# Tuning a minibinder against an HD domain-containing protein

The starting design is an 84-residue helical minibinder that lies against an HD domain-containing protein from the Solemya velum gill symbiont. All structures and binding effects here are computed predictions, not experimental findings.

Starting design: MSRVEEARELLEREMRRNGDEELFDLVDRLVREASPGDLLFFARLYFLKRSHPGRYPEDTYEAHVADLIAQARRARRRRRRRRR

Target: MISIAQTNLQLYRQLIACRWSDRELKAARAAYELAMELFPCRFRSSGKPFVSHLVGTASVLAVCDFPPDVVIAGLLHAVYLQGDFLDGEKGITEKRRKFIAQKFGKRVEGAIAGYSKLPWDLSVVTKLLGTSTSLGELERKILAIRIANDIDDHLDCGMVLSNKTEKIEAGNGEPHPLSRLAIRNELQQLSELVDEVYADQYETELPDVLRSGKSVSFDIKSTNS

The two are predicted to dock like this:
């Protein structure tokens, strides 16, 4: 089984093993440092630190052999909708887009913006499964990042154990819709990870006190305001 | 007794049982200084790694401790900038 990095040091080691250039590694470090600035004291519903989720999303993409622009976009995928830029604004703004494009390039920024603009639920996935037209290059990158995001959210049983409603569920006895969608778009390694991560994670035994929910770690506010 | 305090007692007991008491003392100190929410995650991660040893790199727990230190430093710097 391929291990998914959950920390910057683990991710950096994986990128070196993927033979990223010094420039690409420098860009990855800059992306991680920005994530640390924009997501302090933020947590996923599972209790996992938000930055750890960003690292895991990037690691999924890296171990599935996606190019550096996709991996870096994965690391920064949530900056527009959930990052705290300290500018008093919300969402996708031209100032934020110019900042990201200037620092990481238009290809990285375009993928992040595309990810941020794409609603992600069962109805969207079903529509994509029903479409006969192949996806363009940017659309495939956005799809990969969306699937990688969901893989990391399930990596530690977090979605199952957090008592959160699943947005995208398999029918009884059917392959998972994300696995099917990945196969249809020539994303075989992502499909394999969906199948592995979603299988057998539901039987992890945790004491009740350790189960996530609407609890303590989700709404810890920073002192930033 | 709060949920965080209950999780702390459970994590301490399990880590001491397994010979990880020095690591527990470090995690406990850092979480008290940085964020109470991190304790629930660290306790959960300790049990999850035992259930899924091949899912994560073997140094995942220690690497998360290192990242907690970096996170706390950035949060502290950010609070100082806003108070000025």
């Amino acid at each position: 089984m391929i291990s998914i990095a959950q920390t910057n040091l683990q991710l950096y080691r994986q990128l070196i093993a993927c033979r990223w250039s010094d420039r690409e590694l420098k860009a990855a470090r800059a992306a991680y440092e920005l994530a640390m600035e924009l997501f302090p004291c933020r947590f996923r519903s599972s209790g996992k630190p938000f930055v750890s989720h960003l690292v895991g999303t990037a690691s999924v993409l890296a171990v599935c052999d996606f190019p550096p622009d996709v991996v870096i976009a994965g690391l920064l995928h949530a900056v527009y909708l959930q990052g705290d830029f300290l500018d008093g604004e919300k969402g996708i703004t031209e100032k934020r887009r110019k900042f990201i494009a200037q620092k990481f390039g238009k290809r990285v920024e375009g993928a992040i913006a595309g990810y941020s603009k794409l609603p992600w639920d069962l109805s969207v996935v079903t529509k994509l499964l029903g479409t006969s037209t192949s996806l363009g290059e940017l659309e495939r990158k956005i799809l990969a990042i969306r699937i990688a995001n969901d893989i990391d959210d399930h990596l530690d049983c977090g979605m199952v154990l957090s008592n959160k409603t699943e947005k995208i569920e398999a029918g009884n006895g059917e392959p998972h819709p994300l696995s099917r969608l990945a196969i249809r778009n020539e994303l075989q390694q992502l499909s394999e990870l969906v199948d592995e991560v979603y299988a057998d994670q539901y039987e992890t035994e945790l004491p009740d006190v350790l189960r996530s929910g609407k609890s303590v770690s989700f709404d810890i506010k920073s002192t930033n305001s | 007794m709060s949920r965080v305090e209950e999780a702390r007692e459970l994590l301490e007991r399990e880590m001491r049982r397994n010979g990880d008491e020095e690591l527990f003392d470090l995690v406990d100190r850092l979480v008290r200084e940085a964020s109470p929410g991190d304790l629930l995650f660290f306790a959960r991660l300790y049990f999850l790694k035992r259930s899924h040893p091949g899912r994560y790199p073997e140094d995942t727990y220690e690497a998360h401790v290192a990242d907690l230190i970096a996170q706390a430093r950035r949060a502290r710097r950010r609070r100082r900038r806003r108070r000025r």

Binder helices 1 and 3 cover a nonpolar patch around target Pro207, Val209 and Leu210, and helix 3 also reaches target Ser46 to Pro49 and Asp156. The following loop runs along the target's N-terminus, while helix 4 offers arginines to target Glu37 and Asp84.

Mutations are always in the binder. Each variant is compared with the parent sequence, the best design so far, and only favorable variants are carried forward.

## Variant 1

Problem: Binder Arg82, on helix 4, has no stable target contact. What does R82M do?

Solution: It is computed to be neutral. Methionine reaches target Leu86, perhaps too peripheral a contact to matter.

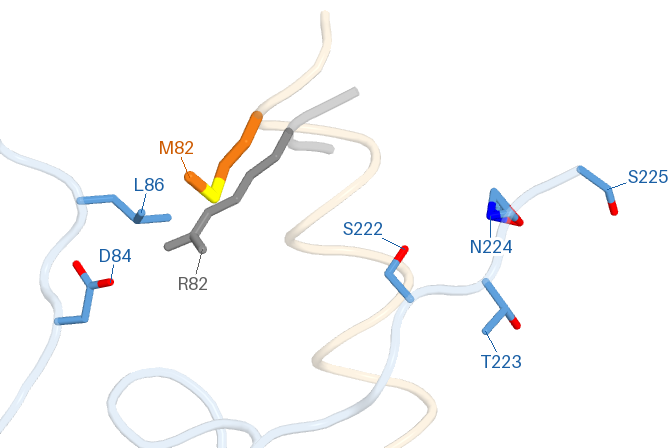
R82M near target Asp84 and Leu86, with the old side chain gray, the new one orange and target residues blue. Each close-up shows one of several predicted models, with close polar atoms joined by dashes; some don't hold up in repeat predictions, and the text doesn't count them.

## Variant 2

Problem: On helix 3, binder Arg44 hydrogen-bonds to target Ser46's backbone and touches Leu161 and Leu206. Binder loop residue Tyr56 meets target Gln6 and Leu155. How does R44V+Y56R fare?

Solution: The pair is computed to be unfavorable, with no reliable pose. Valine lacks arginine's reach and side-chain hydrogen bonding, though either mutation could be responsible.

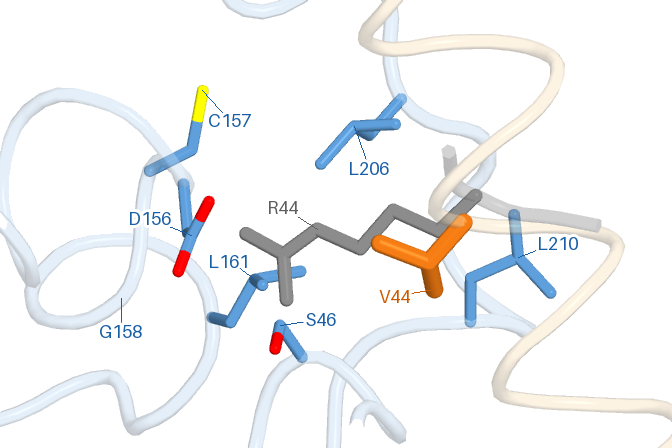
R44V near target Ser46, Asp156 and Leu206.

## Variant 3

Problem: Binder Leu10, on helix 1, rests against target Pro207 and Leu210. What follows from L10Q?

Solution: Predicted binding is essentially unchanged. Glutamine retains only target Pro207, suggesting that this position's Leu210 contact is dispensable.

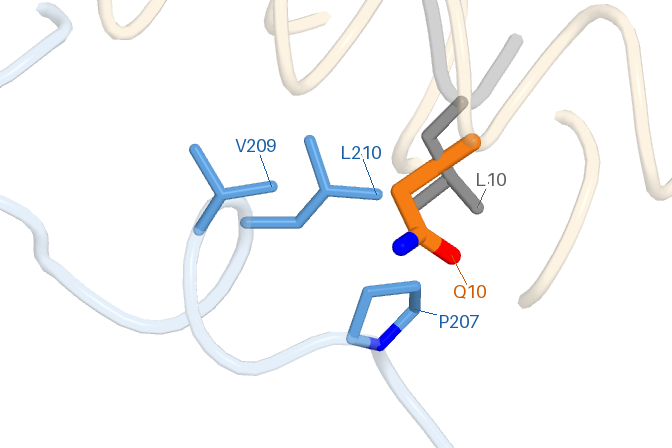
L10Q near target Pro207, Val209 and Leu210.

## Variant 4

Problem: Binder Ser51, on helix 3, has no lasting partner, while loop residue Asp59 hydrogen-bonds to target Gln10 and pairs with target Arg13. What about S51D+D59G?

Solution: The computed effect is neutral. The new aspartate grazes target Glu205 and the glycine brushes target Gln10, so the lost salt bridge appears nonessential.

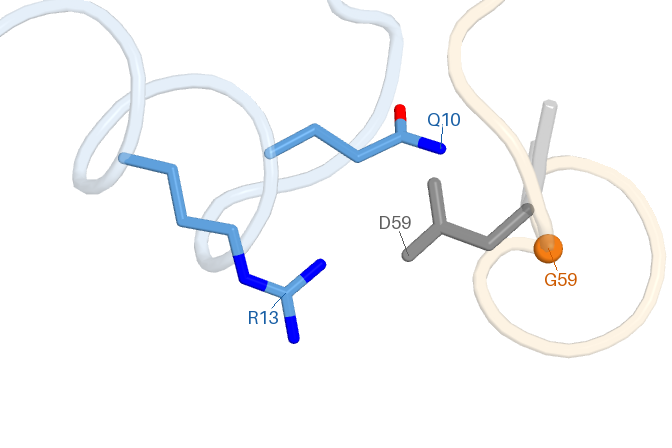
D59G near target Gln10 and Arg13.

## Variant 5

Problem: R82Y puts an aromatic ring in place of the unengaged binder Arg82. Does it matter?

Solution: This is computed to be neutral. Like methionine, tyrosine finds target Leu86, apparently to little benefit.

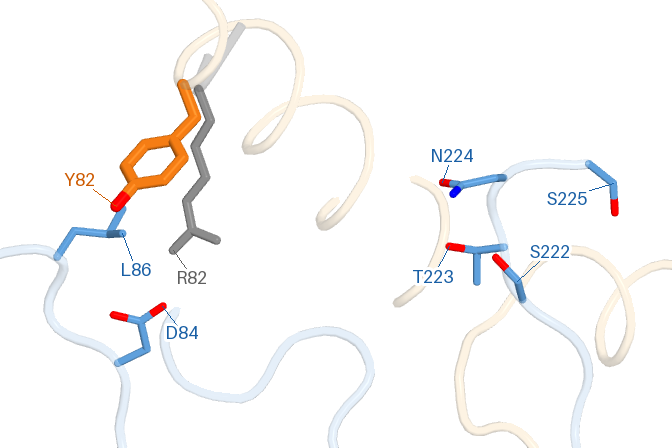
R82Y near target Asp84 and Leu86.

## Variant 6

Problem: Binder loop residue Ser35 skims target Phe43 and Ile220, and binder Leu40, on helix 3, contacts target Val216. What does S35T+L40I do?

Solution: It is computed to be favorable and becomes the parent sequence. Threonine settles against target Phe43 and isoleucine against target Phe218. These beta-branched side chains may fit the rings better, but neither can be credited alone.

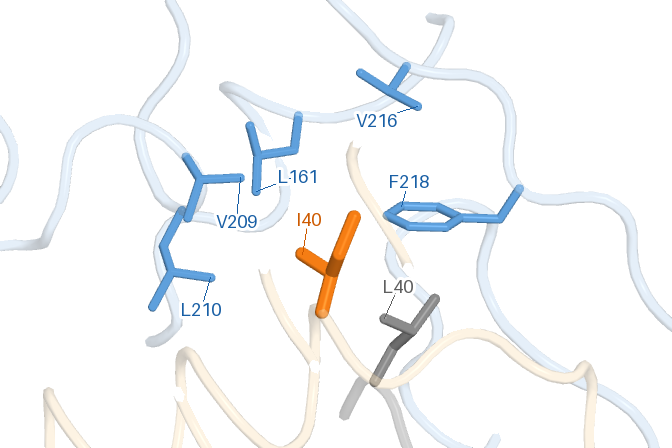
L40I near target Leu210, Val216 and Phe218.

## Variant 7

Problem: Binder Leu48, on helix 3, touches target Asp156, Thr204 and Leu206, and binder Asp59 engages target Gln10 and Arg13. How does L48V+D59I fare?

Solution: The pair is computed to be strongly unfavorable, and no dependable pose emerges. Shortening the leucine while putting a nonpolar group beside polar partners may be too much together.

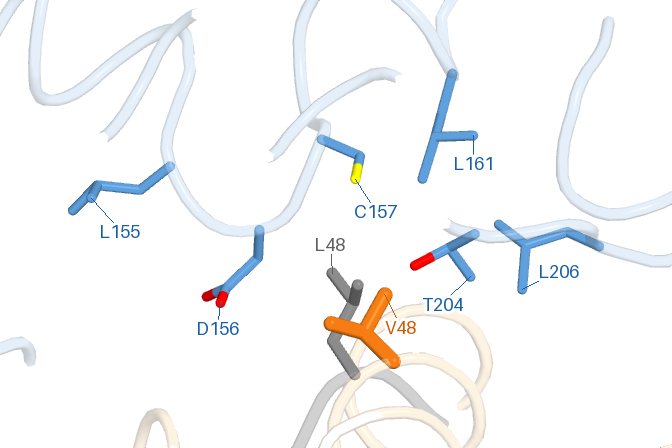
L48V near target Asp156, Thr204 and Leu206.

## Variant 8

Problem: Binder Arg3, on helix 1, touches target Val209 and hydrogen-bonds to its backbone. Binder Leu68, on helix 4, grazes target Phe43. What comes of R3L+L68W?

Solution: The prediction is neutral. Leucine keeps the contact with target Val209, and tryptophan only brushes target Phe43 and Pro49. The hydrogen bond seems optional.

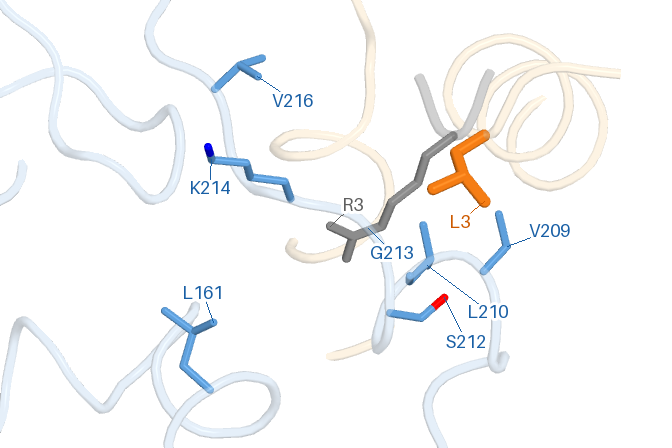
R3L near target Val209 and Leu210.

## Variant 9

Problem: Binder Leu48 meets target Asp156, Thr204 and Leu206, and binder loop residue Gly54 bonds through its backbone to target Ser3. What does L48F+G54D change?

Solution: It is computed to be neutral. Phenylalanine gains target Leu155 and Cys157 but leaves Leu206, and the backbone bond survives. Binder Arg44 loses contacts, possibly offsetting any gain.

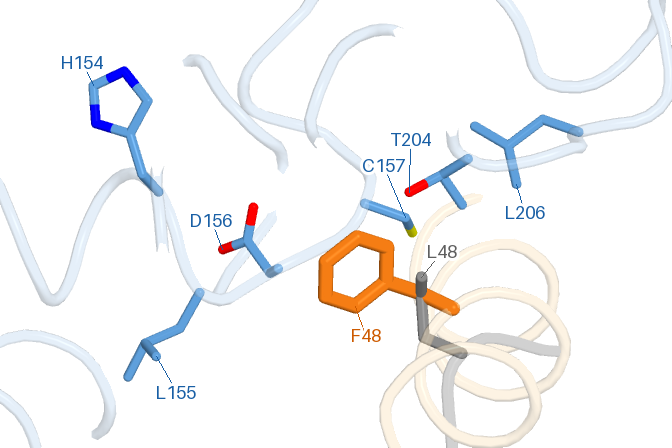
L48F near target Leu155, Asp156 and Cys157.

## Variant 10

Problem: In this parent sequence, binder Ile40 and Arg82 touch target Phe218 and Leu86, respectively. What happens with I40L+R82E?

Solution: Computed binding stays about level. Leucine just reaches target Leu210, and glutamate finds no stable partner. The earlier gain may therefore not depend on isoleucine.

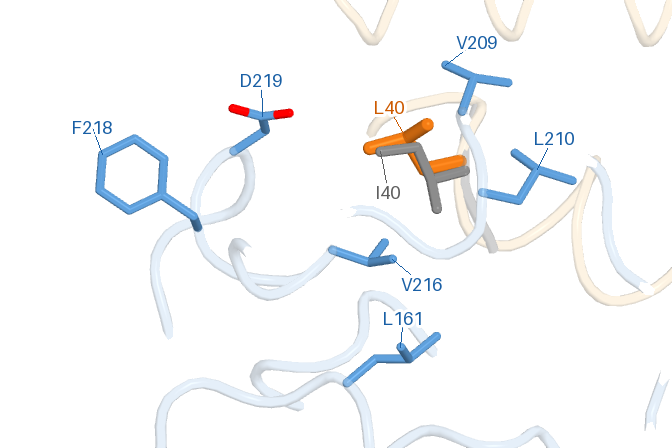
I40L near target Leu210 and Phe218.

## Variant 11

Problem: Binder Arg3 hydrogen-bonds to the target backbone at Val209, and binder Arg44 does so at Ser46 and Asp156. How does R3N+R44E fare?

Solution: It is computed to be strongly unfavorable, without a credible pose. Since position 3 tolerated leucine, the likelier cause is glutamate, which cannot donate those bonds and may repel target Asp156.

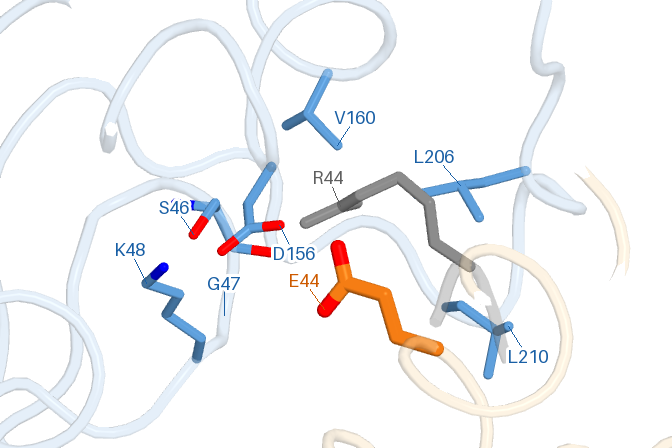
R44E near target Ser46 and Asp156.

## Variant 12

Problem: Binder Glu6, on helix 1, leans on target Val209. What does the charge reversal E6R do?

Solution: The computed result is neutral. Arginine touches the same valine, suggesting a contact that uses side-chain carbons regardless of charge.

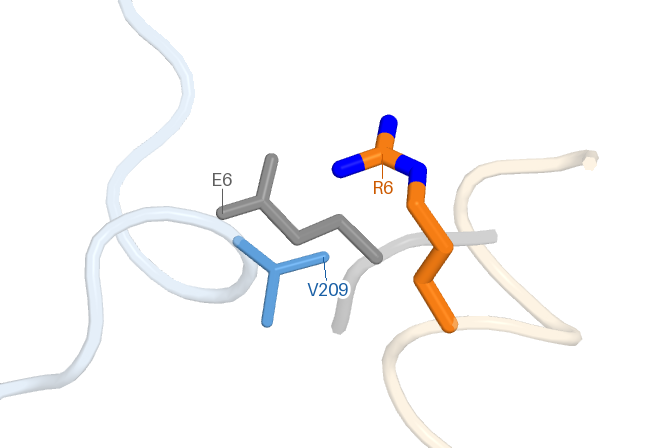
E6R beside target Val209.

## Variant 13

Problem: Binder Ala43, on helix 3, sits against target Leu210. What is the effect of A43D?

Solution: This mutation is computed to be unfavorable. Aspartate still meets target Leu210, probably giving up water without gaining a polar partner. Binder hydrogen bonds to the target backbone at Leu155 and Asp156 also disappear.

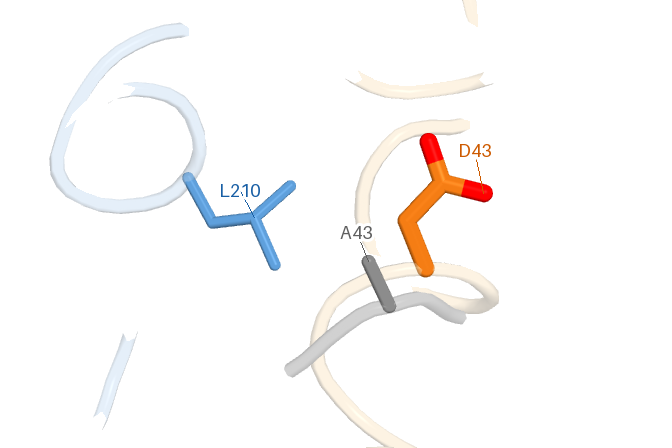
A43D beside target Leu210.

## Variant 14

Problem: Binder Phe41, on helix 3, covers target Gly47, Lys48, Pro49 and Asp156, while binder Leu48 meets target Asp156, Thr204 and Leu206. What about F41V+L48M?

Solution: Together they are computed to be neutral. Valine contacts target Phe43 and Pro49, and methionine grazes target Leu155. The contacts do not readily explain why so little is lost.

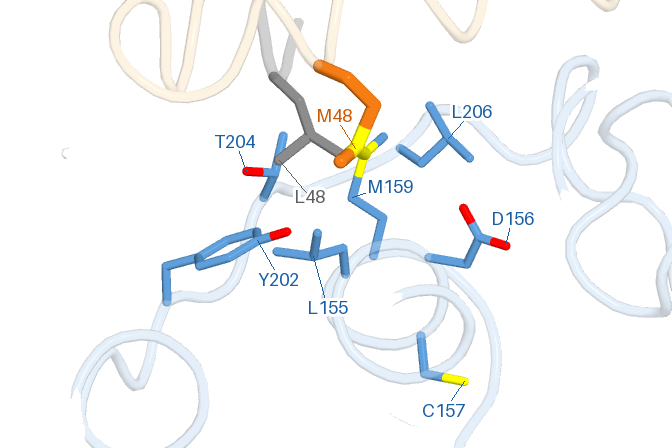
L48M near target Leu155, Asp156 and Leu206.

## Variant 15

Problem: Binder Arg44 bonds to the target backbone at Ser46 and Asp156, and binder Leu48 also touches that aspartate. How does R44Y+L48M fare?

Solution: The variant is computed to be unfavorable, and the binder shifts. Tyrosine hydrogen-bonds to target Asp156 and touches Lys48 and Leu206, but the Ser46 bond is gone. Methionine meets target Asp156 and Leu206. Its earlier tolerance points toward the loss of arginine as the cause.

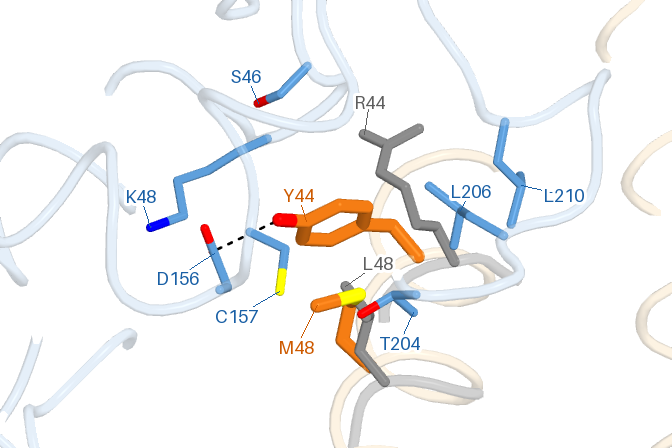
R44Y+L48M near target Ser46, Asp156 and Leu206, with the old binder overlaid on the new pose.

## Variant 16

Problem: F41Y adds a hydroxyl to the binder ring lying over target Gly47, Lys48, Pro49 and Asp156. What results?

Solution: It is computed to be strongly favorable and becomes the parent sequence. Tyrosine stays against target Lys48 and Pro49, while binder His64 and Gln71 gain contacts with target Thr7 and Val51, respectively. The hydroxyl shows no target hydrogen bond here and some bonds elsewhere vanish, so the contacts leave the large gain unexplained.

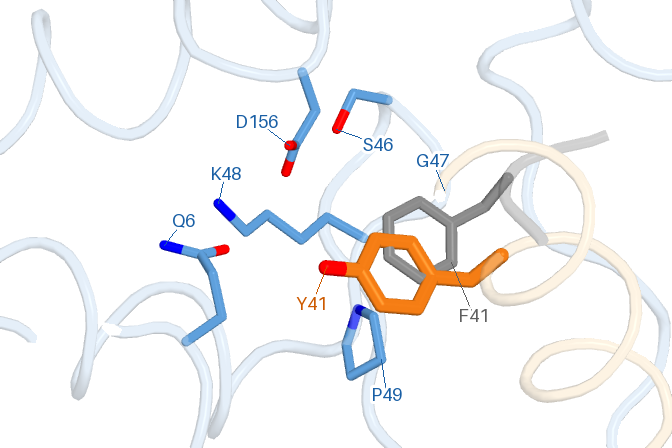
F41Y near target Gln6, Lys48, Pro49 and Asp156.

## Variant 17

Problem: Binder Gly37, on helix 3, skims target Phe43 and Phe218, and binder Leu48 touches target Asp156 and Leu206. What does G37Q+L48V do?

Solution: The pair is computed to be favorable and is kept. Glutamine lies against target Phe43 and Gly47, hydrogen-bonding to the latter's backbone, and valine meets target Asp156 and Cys157. Binder Tyr41 now bonds to target Gln6. These bonds may help, though neither mutation is isolated. Valine at 48 is evidently acceptable in this setting, despite variant 7.

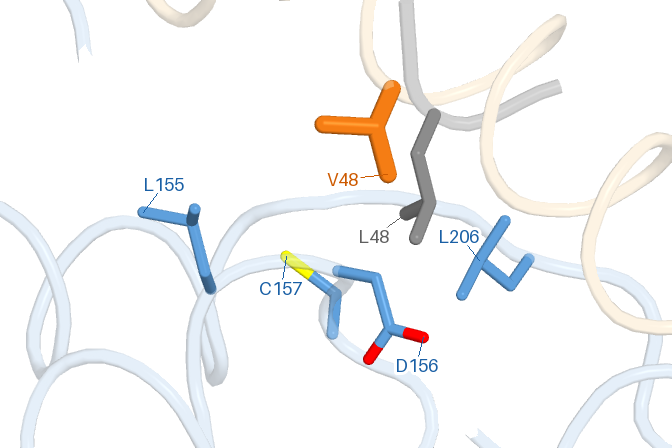
L48V near target Asp156, Cys157 and Leu206.

## What the target wants

The best design is variant 17, carrying S35T+G37Q+L40I+F41Y+L48V. It is computed to be strongly favorable relative to the start, with a confidently modelled interface.

Final design: MSRVEEARELLEREMRRNGDEELFDLVDRLVREATPQDLIYFARLYFVKRSHPGRYPEDTYEAHVADLIAQARRARRRRRRRRR

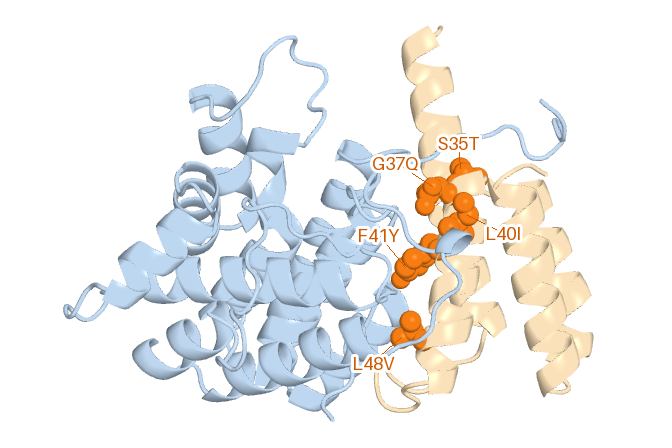
The final complex, with the target pale blue, the binder pale orange and mutated side chains as orange spheres.

The predictions favor an interface centered on binder helix 3: arginine at 44 to reach target Ser46 and Asp156, tyrosine at 41 over target Lys48 and Pro49, and small, nonpolar alanine at 43 against target Leu210. They also favor binder Thr35 with Ile40, and Gln37 with Val48, each pair adding contact with target Phe43.

Binder positions 3, 6, 10 and 82 appear permissive, and 48 accepts several nonpolar shapes depending on the accompanying mutations. Binder Arg55 and Arg78 hold the target's N-terminus and acidic patch in the models, but neither was varied. The predictions argue against aspartate at 43 and, less certainly because the mutations came in pairs, against replacing binder Arg44 or introducing Y56R or D59I.